Biochemist: The target is bacterial translation initiation factor IF-3: MARERSLDLVEVSPNSDPPVCRIMDYGKYKFDQEKKQRIAKKNQHVTQIKEIRFQVGIDDHDYHVKLKHIKEFLEKKDKVRIFLRLRGRELAHKEFATTLMEKIANDLASVGQVDSEAKFMDKTAIMVISPKK

The starting nanobody, numbered sequentially along its chain, is: QVQLVESGGGLVQAGGSLRLSCAASGRTSSIYATGWFRQAPGKEREFVAVVMRSFGLADYAHSVKGRFTISRDNAKNTVYLQMNSLKPEDTAVYYCAVSLSPDSWDEYDYWGQGTQVTVSS

Co-folded model of the target and the binder:
């Protein structure tokens, strides 16, 4: 079992009689410490910013699918950056983006709050929504 | 292919109201946006209003904002332009037009034949 220990383990310890046991004990200790740290890392929630893209011409079904995903992210205490790119003819009508962004914010009012109101950057409107406390 | 038929034009006194209709037929599932334009004698055609296929997203020329409302009846493939508080300056031939995609939209893809609106003082 651990006696031949593939002999890839070795550490000399003050305990002369069970040097193999101490080598195993040290290796197991280090492995357990690394496992504990890995488990703690796995269980730690780090607030993330999720990005969801919309189009001005999005249909009702796709809208509600995206809305559901946003709600799930907000329930997990993540922030959501909503990204709406205007194309072609839409660039002459920035009110499309403003109106859609207001609708999204209103539809999410029960689970989130607007951190950053919609702002245009180049051809894109961007709005950030945070979880409600 | 999309065919557009405007209706609802006519003669109305200043301060009155009219509702224009744009009925679409053919490959209407391809329509991305429907717009209204107008052209008065001796003038270039000008934008009036536009409505997107989804959610009633709309925009208006400054000269008609607050007086005109564009709306859409999905079941009838018809777009309406409700014109209130009409002025003599609104006299023109009104055209509806559709765009099939935002990506190639320099001009609208299909146009109706137009309906005359005349506003008397």

Structural biologist: Every structure and binding effect here is computed, not measured.

Biochemist: Does changing the binder's Met52 to Phe make it stick better?

Structural biologist: No, predicted binding is worse. Met52, in CDR2, rests against the target's Val56 and Phe96. With Phe there is no reliable bound structure, so I can only infer that a rigid ring fits poorly where a flexible chain did. The starting design remains the template.

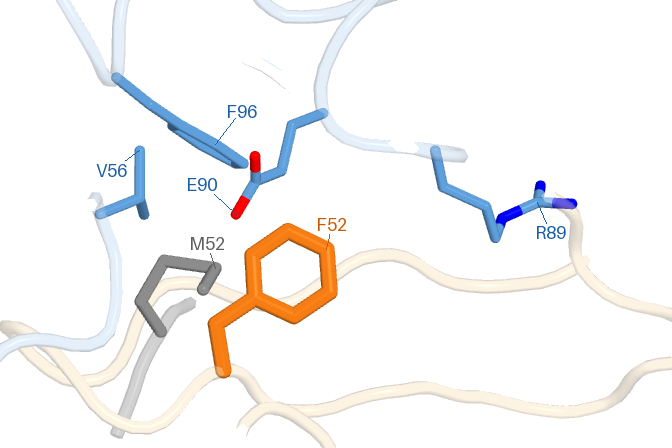
Met52 to Phe, with the old side chain gray, the new one orange, and target Val56, Arg89, Glu90 and Phe96 blue. Only one of the repeated predictions is pictured each time, with dashes for its possible hydrogen bonds; the description keeps to bonds found in a majority of the models.

Biochemist: Does binding rise after Ser99 to Asp, in CDR3?

Structural biologist: Yes, it is predicted to rise sharply. Serine's hydrogen bond to target Arg89 becomes a salt bridge, and that charge pairing probably drives the gain. The loop also adjusts: binder Ser104 gains a backbone hydrogen bond with Arg89, Glu107 loses one, and Pro102 leaves target Glu90. This becomes the template.

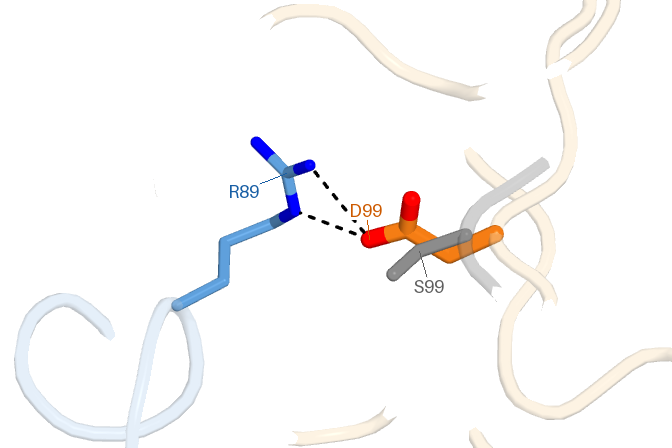
Ser99 to Asp, beside target Arg89.

Biochemist: Does Trp105 to Gly retain, exceed or fall short of the template's binding?

Structural biologist: It exceeds it in the prediction. This CDR3 tryptophan lies against target Gly88 and Leu91. Glycine gives that up but hydrogen-bonds to Arg89 through its backbone, perhaps because the loop can bend more freely. Binder Pro102 takes over from Ser104 in pairing with Arg89's backbone, and Ser54 gains contact with target Val56 and Gly57. Gly105 joins the template.

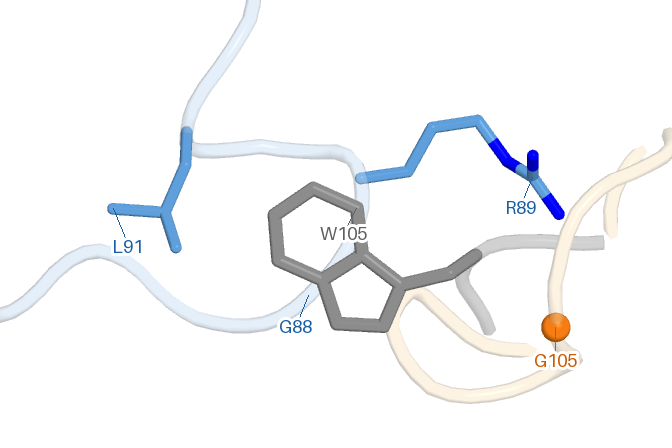
Trp105 to Gly, with target Gly88, Arg89 and Leu91.

Biochemist: Would Phe55 to Trp, in CDR2, give a tighter binder?

Structural biologist: No, modelled binding weakens. Both rings sit against target Asp60, Tyr63 and Lys103. Tryptophan adds a hydrogen bond to the backbone of target Ile58, but binder Ser54 loses its bond to Val56. The larger ring may nudge the loop out of place. We keep Phe55.

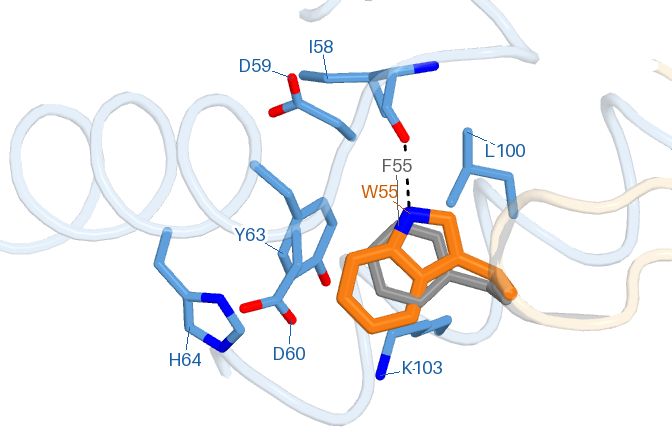
Phe55 to Trp, near target Ile58, Asp60, Tyr63 and Lys103.

Biochemist: Determine whether binding rises after Met52 to Leu.

Structural biologist: Yes, computed binding rises. Leucine keeps methionine's contact with target Phe96 but loses Val56, and binder Leu57 also comes away from Phe96, so the contacts don't explain the gain. Possibly a compact, less flexible aliphatic side chain settles here more easily than methionine or phenylalanine. Leu52 goes into the template.

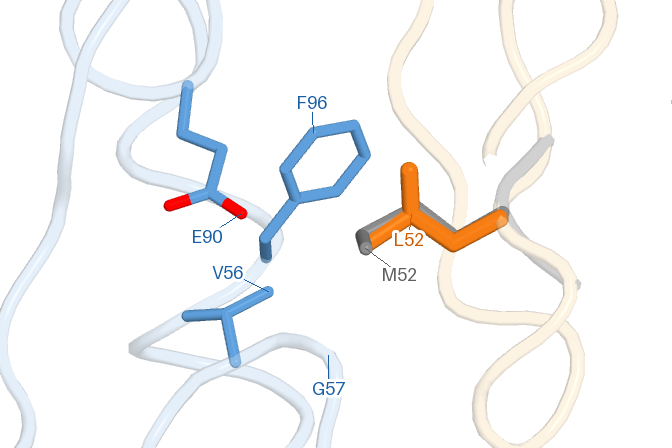
Met52 to Leu, with target Val56, Gly57, Glu90 and Phe96.

Biochemist: How does Phe55 to Leu compare with the template?

Structural biologist: It retains about the same predicted binding. Leucine still touches target Asp60 and Tyr63, though it no longer reaches the target's Asp59 or Lys103. Binder Ser54 and Asp99 also lose some packing. A medium-sized hydrophobic group seems sufficient here, but with no gain, Phe55 stays.

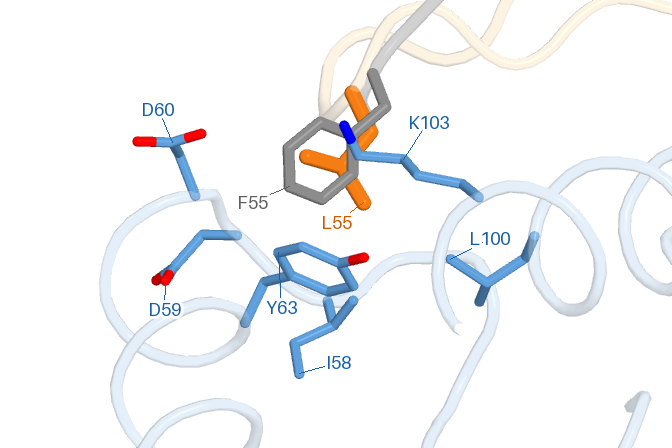
Phe55 to Leu, near target Asp59, Asp60, Tyr63 and Lys103.

Biochemist: Does Val50 to Tyr, in CDR2, improve the grip?

Structural biologist: No, predicted binding is much worse. Valine nestles against target His93 and Phe96. Tyrosine touches both and extends to Arg89. My inference is that the ring crowds a space suited to something small, next to the arginine that CDR3 holds. Val50 stays.

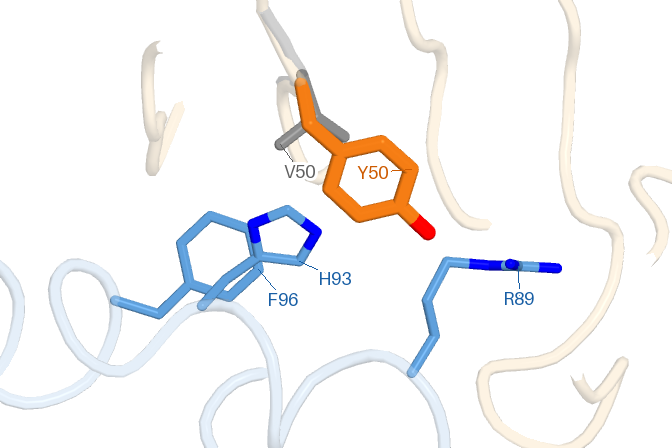
Val50 to Tyr, with target Arg89, His93 and Phe96.

Biochemist: Does binding go up after Asp99 to Ser, restoring the original residue?

Structural biologist: No, it is predicted to fall. Aspartate lies against target Arg89 and forms a salt bridge with it, while serine hardly reaches it. This supports the value of the negative charge even with Gly105 and Leu52 present. The template keeps Asp99.

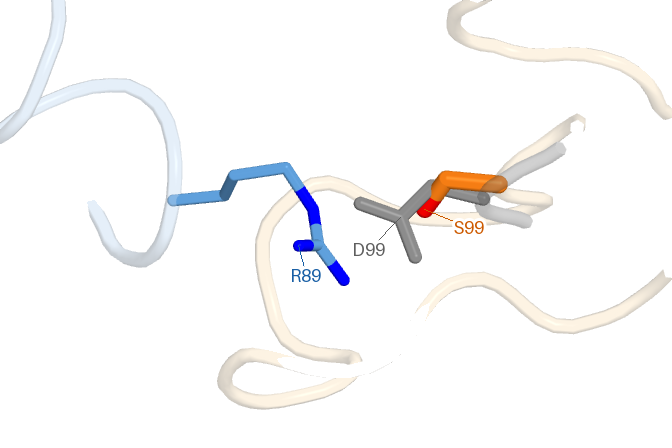
Asp99 to Ser, beside target Arg89.

Biochemist: Does Ser104 to His, in CDR3, match the template, beat it or fall behind?

Structural biologist: It roughly matches it in the model. Serine hydrogen-bonds to target Arg89, and histidine does so through its backbone. Since the main chain can supply the bond, the side chain may matter little. Ser104 stays.

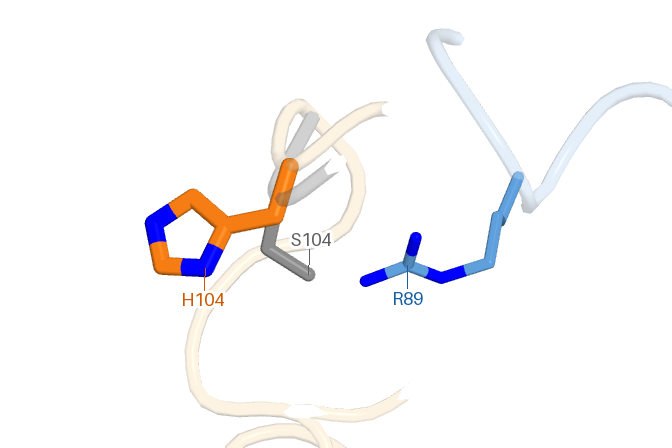
Ser104 to His, beside target Arg89.

Biochemist: Does Tyr108 to Asp, also in CDR3, make the binder stick better?

Structural biologist: No, expected binding is far worse. Tyrosine lies against target Arg89, and aromatic rings are good partners for arginine's flat, charged end. The aspartate variant has no dependable bound structure, but a second negative charge near Arg89 apparently cannot substitute for the ring. We keep Tyr108.

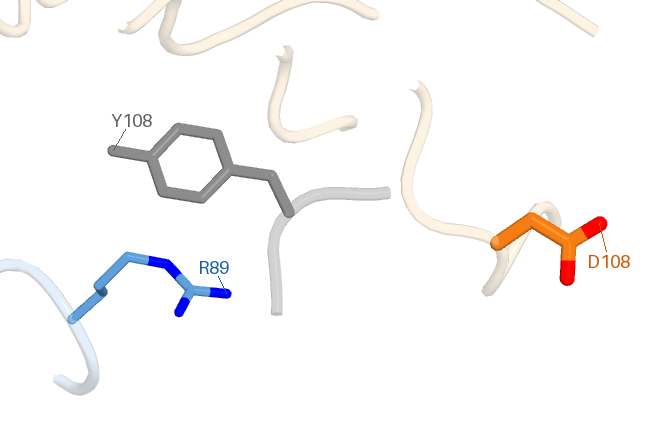
Tyr108 to Asp, laid onto the template's pose, with target Arg89.

Biochemist: Determine whether binding rises after Asp103 to Pro.

Structural biologist: No, computed binding falls. This CDR3 aspartate forms a salt bridge with target Arg87, which proline trades for contact with Arg89 and Glu90. Neighbouring Pro102 loses its backbone bond to Arg89 and its contact with Glu90, and Asp99 packs less closely. New hydrogen bonds from binder Tyr32, Arg53 and Ser54 to target Gly57 don't compensate. Both the lost charge and a stiffer loop could contribute. Asp103 stays.

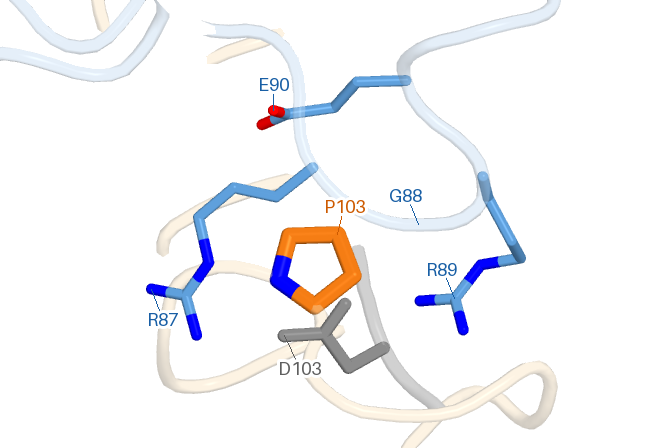
Asp103 to Pro, with target Arg87, Gly88, Arg89 and Glu90.

Biochemist: Does Tyr108 to Arg retain, exceed or fall short of the template's binding?

Structural biologist: It falls far short in the prediction. Tyrosine's contact with target Arg89 gives way to a complex too uncertain to interpret. Like charges might repel, but aspartate also fares badly here, so losing the ring is the likelier shared cause. The template is unchanged.

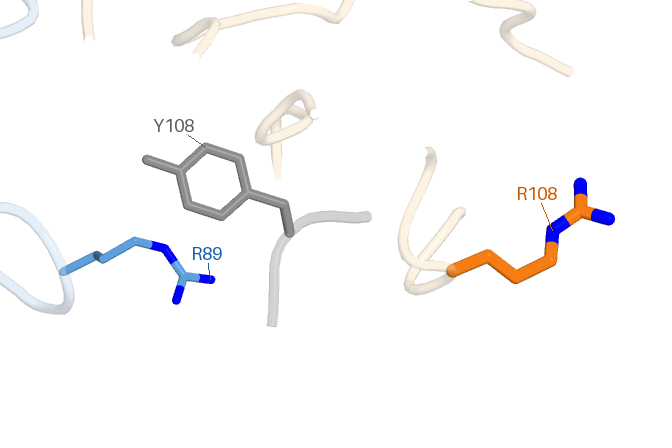
Tyr108 to Arg, laid onto the template's pose, with target Arg89.

Biochemist: Does Asp103 to Glu tighten binding?

Structural biologist: No, predicted binding stays roughly where it is. Glutamate preserves the salt bridge with target Arg87, and its longer chain also leans against that residue. Set beside proline, this suggests an acidic residue suits the position at either length. We keep Asp103.

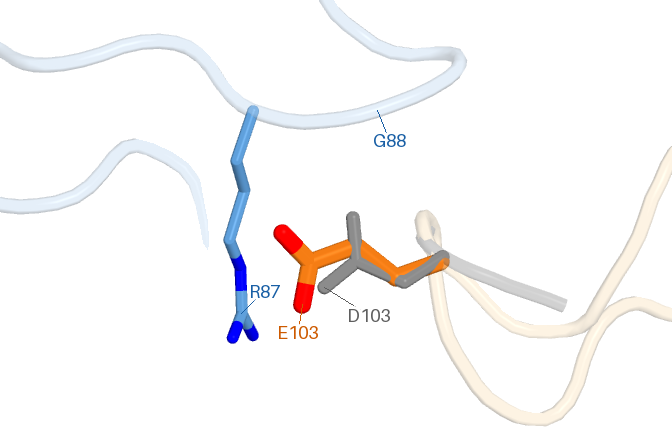
Asp103 to Glu, with target Arg87 and Gly88.

Biochemist: Does binding rise after Tyr108 to Phe?

Structural biologist: No, modelled binding falls, though less than with aspartate or arginine. Phenylalanine still lies against target Arg89. Binder Asp99 loses its packing on that arginine, while Leu57 regains target Phe96. The ring seems to do much of the work, and the hydroxyl may help organize the site, although no specific bond shows this. Tyr108 stays.

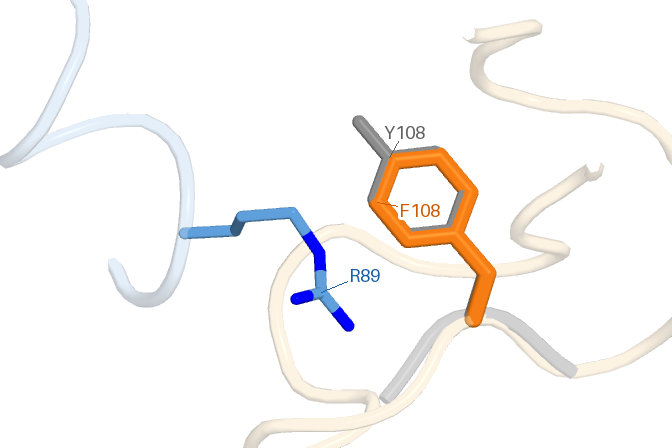
Tyr108 to Phe, beside target Arg89.

Biochemist: Where does the step from Pro102 to Ser leave binding relative to the template?

Structural biologist: It is predicted to fall far short. This CDR3 proline fits against target Arg87 and Glu90 and makes a backbone hydrogen bond with Arg89. Serine only grazes that stretch. Proline probably provides both a packing surface and a constrained backbone that positions the bond. We keep Pro102.

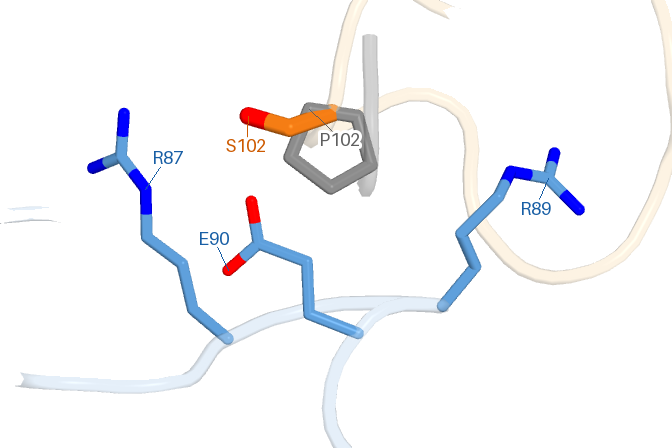
Pro102 to Ser, with target Arg87, Arg89 and Glu90.

Biochemist: Which design is best overall?

Structural biologist: The one carrying the replacements Ser99 to Asp, Trp105 to Gly and Met52 to Leu. It has a confidently modelled interface and far better predicted binding than the start.

Its sequence is: QVQLVESGGGLVQAGGSLRLSCAASGRTSSIYATGWFRQAPGKEREFVAVVLRSFGLADYAHSVKGRFTISRDNAKNTVYLQMNSLKPEDTAVYYCAVDLSPDSGDEYDYWGQGTQVTVSS

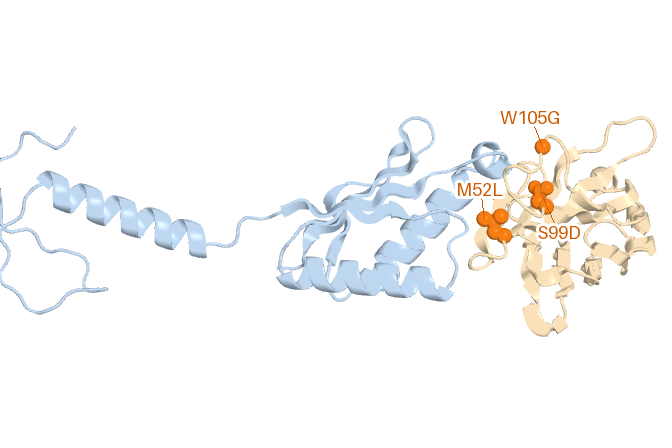
The whole final complex, with the target pale blue, the binder pale orange, and side chains that differ from the start as orange spheres.

Biochemist: What does this target want from a binder?

Structural biologist: The predictions favor a CDR3 built around target Arg89: aspartate at binder position 99 for the salt bridge, tyrosine at 108 for packing, proline at 102, and glycine at 105, in a loop whose backbone hydrogen-bonds to the arginine. Target Arg87 suits either acidic residue at 103, while 104 accepts serine or histidine.

In CDR2, they favor modest hydrophobic side chains: valine at 50 against target His93 and Phe96, leucine at 52 against Phe96, and phenylalanine or leucine at 55 against Asp60 and Tyr63. Binder Tyr32, Phe47, Ser54, Leu57 and Asp59 also make contact, but no step tests them.

The predictions argue against aromatic rings at 50 and 52, tryptophan at 55, proline at 103, and giving up Asp99, Pro102 or Tyr108. Extra contacts from a bulkier side chain count for less here than fit and well-placed charge.